Client: My target is an RNA-binding protein from Paracoccaceae, possibly just one domain of it.

Target sequence: MAETPEPQALRLDKWLFHIRAFKTRGLAAARIEGGGVRVNGQPVRKPGRSIRPGDQITLSAKGQLRALRVIGLGVRRGPASEAQALYEDLDEG

Starting minibinder, 84 residues: QLSAREMELLEAKVYEVRGLLLHYFRRRGMPFPEEAERMFRRAFEEGSERSLAEALRRGRRFMASLPPPTPAEEAAEEAEAAAQ

Predicted starting complex, target first:
Amino acid sequence: MAETPEPQALRLDKWLFHIRAFKTRGLAAARIEGGGVRVNGQPVRKPGRSIRPGDQITLSAKGQLRALRVIGLGVRRGPASEAQALYEDLDEG
Amino acid sequence: QLSAREMELLEAKVYEVRGLLLHYFRRRGMPFPEEAERMFRRAFEEGSERSLAEALRRGRRFMASLPPPTPAEEAAEEAEAAAQ
């Protein structure tokens, strides 16, 4: 039997696009390069940063801080219901 | 005097505006203006309520002064979003 394959990873800009956090991948990439996005608490400025299920992504959206747990990476930017399945909002109150 | 959480939100808003500006210039093949880059950098380095609030106001004013996307640019962005 082959060993368990390595976990899948996806570029941060593409994942933010898949979850519909941004209308386009270019806007997501610009947001990451602009600053204020964190992966597991670490500031990240590279749109190509690999993320994996279980990672925590923090950013400002619509004037609110959002903390998102990566649940899945997705294969495309799908409808809203598909996008919502890829992450969990971390409500900290 | 802002709480730590209120300061965090203010800083996040400044980052959000900077990201929108960066996107505006990038999609048009234009360099990000050095004046704007320096303004944001100084505000983040200082990190005070005053510096961040000023950067937020100036950043929003700068964004408002820029020409809105043309129909061709909107169509191109919608096509890019749909292509994936």

What is the site like?

Consultant: It spans a helical stretch, neighbouring strands and several loops. All structures and binding effects here are computational predictions, not measurements.

Client: Is the Y15T plus R26K variant expected to keep, gain or lose binding?

Consultant: Likely to lose binding. Both substitutions sit in binder helix 1. Neither the start nor this variant can be placed reliably on the target, so contacts offer no explanation.

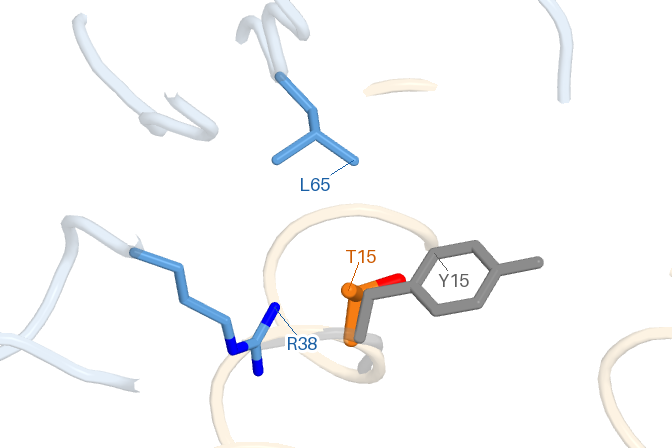
Y15T near target R38 and L65, with the old binder overlaid on the new pose; close-ups show old side chains gray, new ones orange and target residues blue. Each close-up shows one of several predicted models, with close polar atoms joined by dashes; the text counts only contacts that most of the models share.

Client: Tighter or looser after L22E with R26N?

Consultant: Predicted looser than the start. The pair makes helix 1 more negative, but without a dependable pose the cause stays open.

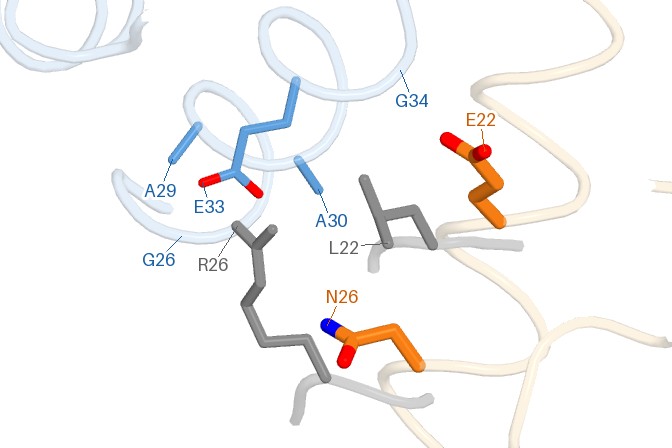
L22E and R26N with target G26, A29, A30, E33 and G34.

Client: Give me a call on L22E with A81E: keep, cut, or indifferent?

Consultant: Cut; predicted binding worsens. This adds acids to helices 1 and 4, again with no trustworthy pose. L22E appears in both recent losses, but never alone.

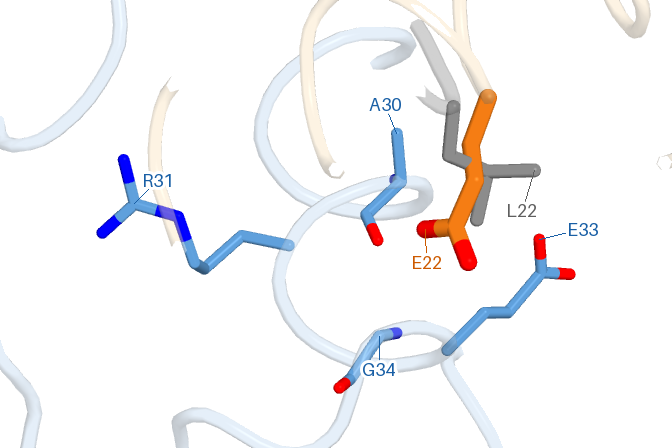
L22E with target A30, R31, E33 and G34.

Client: What's the effect of E8G with L22Y?

Consultant: Negative, as modelled. Glycine might destabilize helix 1, but the placement is uncertain and the two effects can't be separated. The start remains the running best.

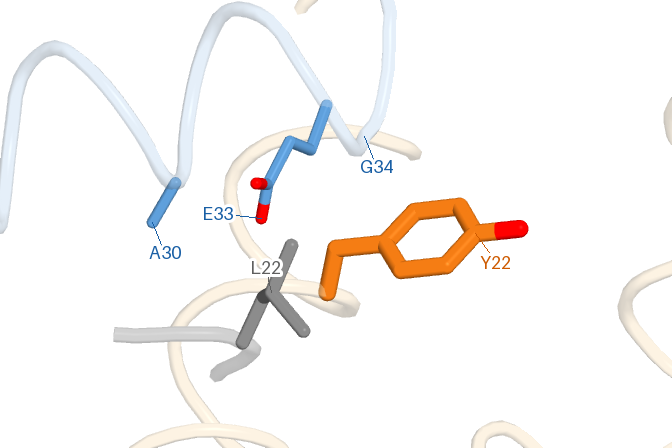
L22Y with target A30, E33 and G34.

Client: Should A12L keep, gain or lose binding?

Consultant: It is expected to gain, and becomes the running best. The binder now takes a credible pose, with this helix 1 leucine against target G36 and L59. The larger hydrophobic side chain probably provides an anchor that alanine is too short to supply.

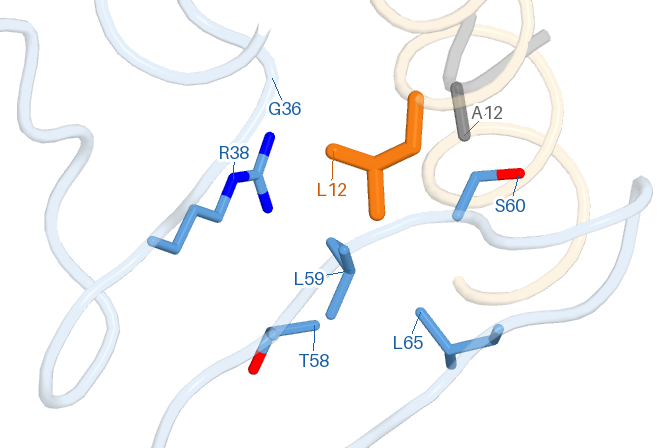
A12L with target G36, R38, T58, L59, S60 and L65.

Client: On that background, tighter or looser after A81L?

Consultant: Looser, by prediction. In helix 4, alanine grazes target F17, K23 and T24. Leucine rests against target T24 and R25, but binder E78 loses its salt bridge to target K23. The bulk may push the helix out of position.

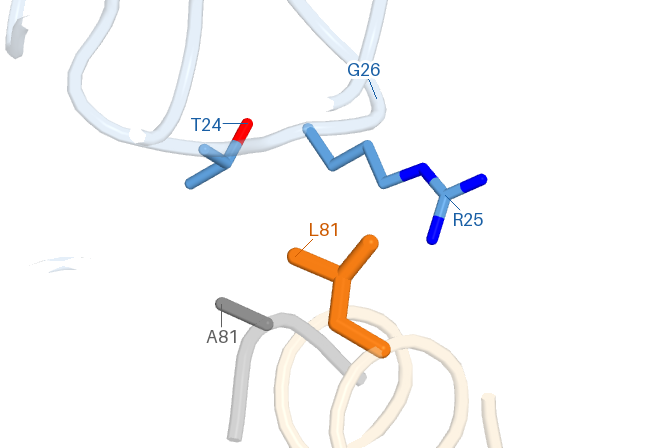
A81L with target T24, R25 and G26, the old binder overlaid on the new pose.

Client: Keep or cut E8W with L12Q?

Consultant: Cut; computed binding worsens. Beforehand, binder E8 forms a salt bridge with target R38, and binder L12 meets target G36 and L59. Afterwards there is no reliable pose. Losing the charge, making the anchor polar, or both could be responsible.

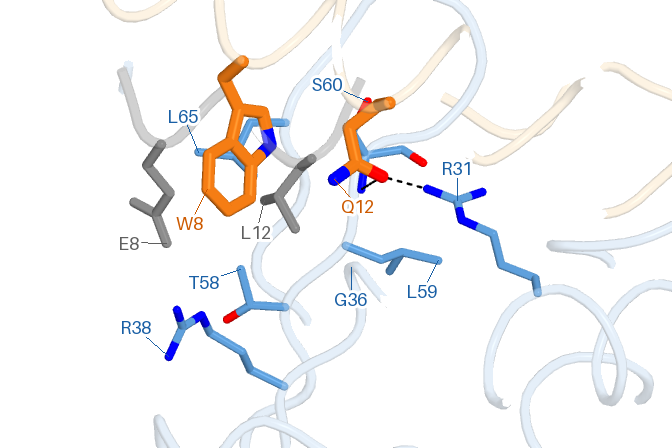
E8W and L12Q with target R31, G36, R38, T58, L59, S60 and L65.

Client: E11Q?

Consultant: Negative for predicted binding. This helix 1 glutamate also pairs with target R38, whereas glutamine makes only a hydrogen bond to it. Their shapes are similar, which suggests the charge matters.

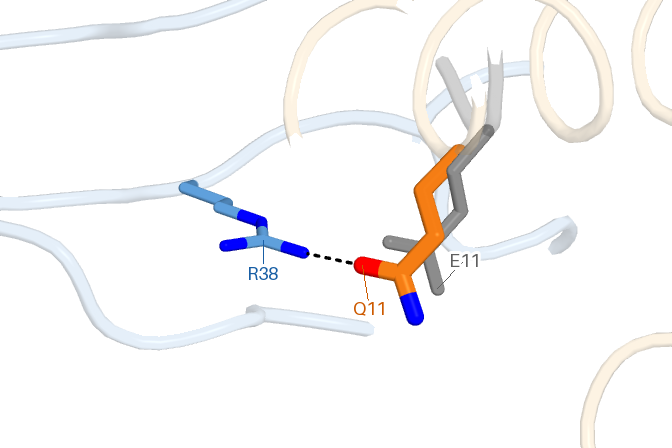
E11Q with target R38.

Client: Would you expect K13Q with L22I to keep, gain or lose binding?

Consultant: A large gain is predicted, and both join A12L in the running best. Like lysine, binder Q13 lies against target G63, but it adds a hydrogen bond to that backbone. Further along helix 1, I22 settles onto target A30, which leucine only brushes. Either improvement in fit could account for the gain.

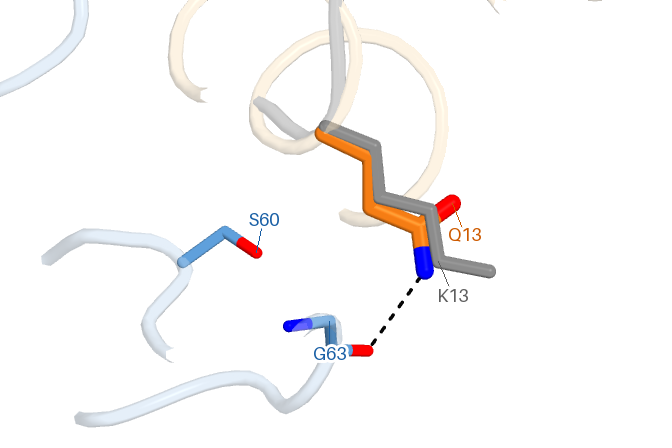
K13Q with target S60 and G63.

Client: Tighter or looser after L12Y?

Consultant: Much looser, in the model. In the running best, leucine sits on target L59 and S60. Tyrosine also reaches target G36, R38, T58 and L65 and hydrogen-bonds to R38. Yet binder E8 and E11 lose their salt bridges to R38, and binder Q13 loses its backbone bond. The ring seems to win contact by disrupting its neighbours.

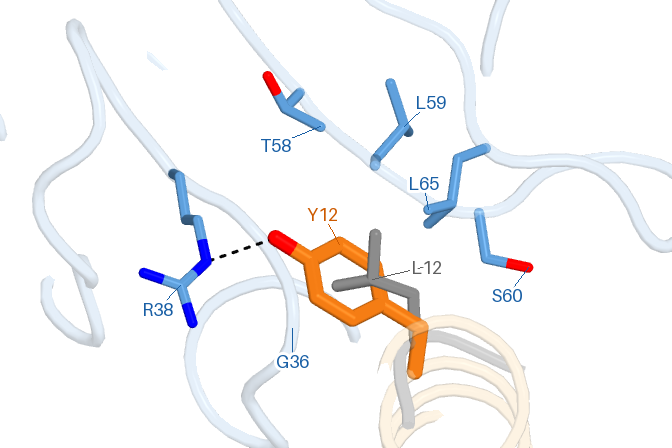
L12Y with target G36, R38, T58, L59, S60 and L65.

Client: Your call on L12A?

Consultant: Cut; predicted binding worsens sharply. Alanine touches target L65 and makes a backbone hydrogen bond with target S60, but the same salt bridges and Q13 bond disappear. Leucine apparently has the size to seat the helix where those neighbours can engage.

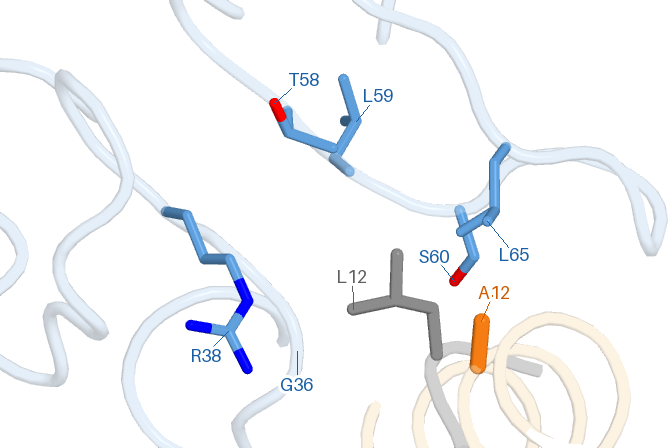
L12A with target G36, R38, T58, L59, S60 and L65.

Client: What's the effect of L20D?

Consultant: Neutral, as computed, so the running best retains leucine. That helix 1 residue only skims target L27, and aspartate makes no lasting contact. Elsewhere, binder E16 loses its salt bridge to target R31 while binder Y15 gains a hydrogen bond to target R45. Such shifts may cancel out.

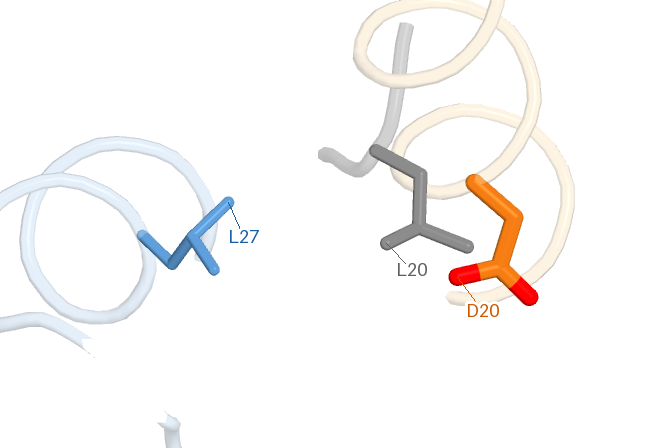
L20D with target L27.

Client: Is E77Q likely to keep, gain or lose binding?

Consultant: It is predicted to lose a great deal. Both side chains lie against target T24 from helix 4, so the local contacts don't explain it. Binder I22 does leave target A30, hinting at a wider shift.

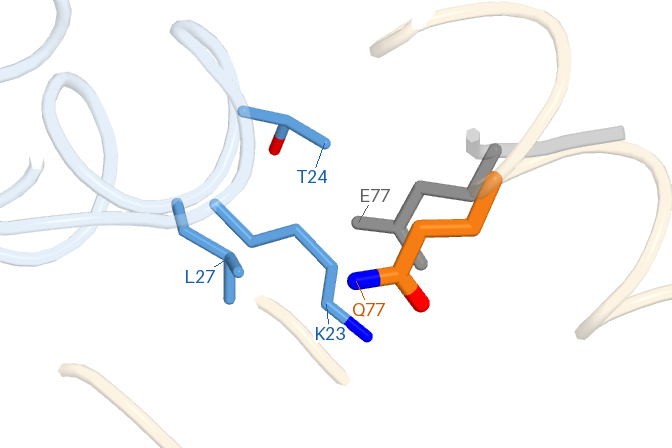
E77Q with target K23, T24 and L27.

Client: Tighter or looser after R5N?

Consultant: Far looser is the prediction. Near the beginning of helix 1, arginine forms a salt bridge with target E92 and a hydrogen bond to the target G93 backbone. Asparagine hardly reaches E92, and binder I22 again loses target A30. Length and positive charge probably help secure this end.

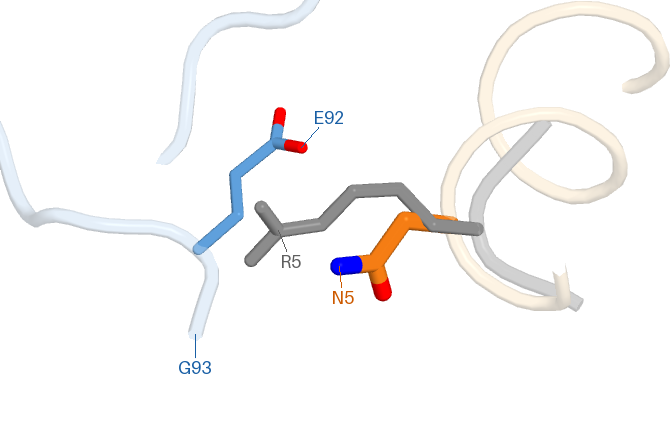
R5N with target E92 and G93.

Client: Keep, cut, or indifferent on Y15G?

Consultant: Keep; predicted binding improves greatly, making this the running best. Tyrosine lies across the target's G34, G35 and G36 loop, which glycine scarcely touches. Binder E8, L9 and L12 gain packing against target L65, G63 and G36 respectively, although binder Q13 lets go of G63 and L12 leaves target S60. Glycine usually costs helix stability, but removing the ring may let helix 1 sit closer.

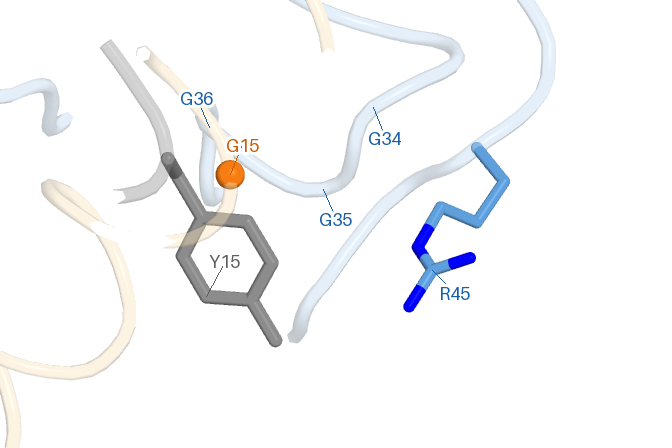
Y15G with target G34, G35, G36 and R45.

Client: E8L with G15T?

Consultant: Negative for modelled binding. Leucine preserves the packing against target R38 and L65 but cannot form the salt bridge. Threonine presses on the target's glycine loop, and binder L12 loses target V37 and R38. Lost charge or renewed crowding could each contribute.

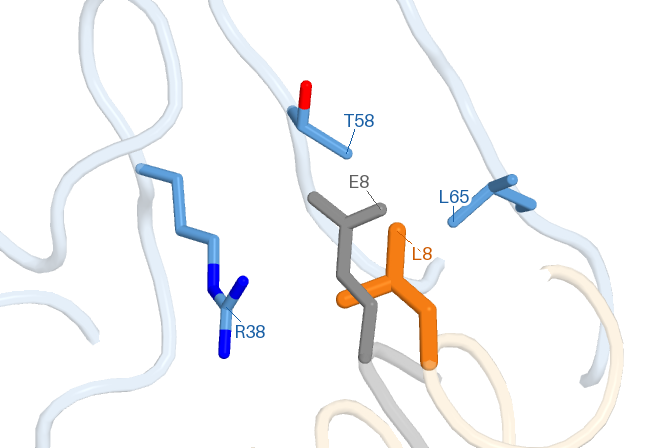
E8L with target R38, T58 and L65.

Client: Which design comes out best overall?

Consultant: The one carrying A12L, K13Q, Y15G and L22I. Its predicted binding is far better than the start's, and its interface is modelled with confidence.

Final sequence: QLSAREMELLELQVGEVRGLLIHYFRRRGMPFPEEAERMFRRAFEEGSERSLAEALRRGRRFMASLPPPTPAEEAAEEAEAAAQ

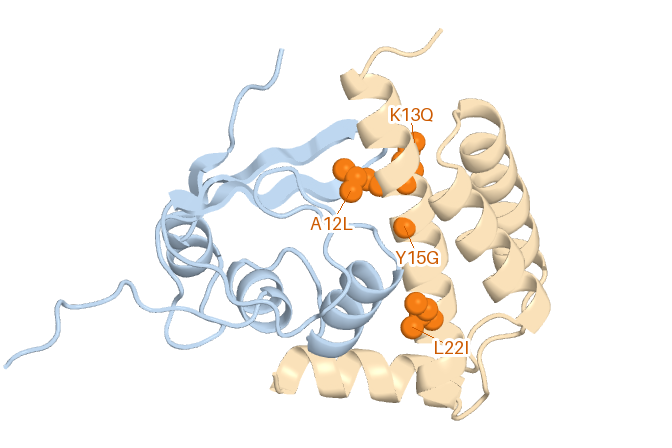
The final complex, with the target pale blue, the binder pale orange and side chains that differ from the start as orange spheres.

Client: So what does this target want from a binder?

Consultant: The predictions favor a helix with a medium-sized hydrophobic anchor, leucine at position 12, against target G36 to R38, T58 and L59. They favor glycine at 15, facing the target's glycine loop. Around these go complementary charges: acids at 8 and 11 for target R38, and arginine at 5 near target E92.

Binder Q13 and I22 are supported only as a pair, with I22 still contacting target A30 in the final model. There, binder E16, R26 and E78 also form salt bridges with target R31, E33 and K23 respectively. In helix 4, glutamate is preferred to glutamine at 77, and alanine to leucine at 81.

The predictions argue against shrinking the anchor or making it aromatic, adding bulk at 15, and neutralizing the charges at 5, 11 or 77. Extra contact at one position can be a poor trade when it costs nearby salt bridges.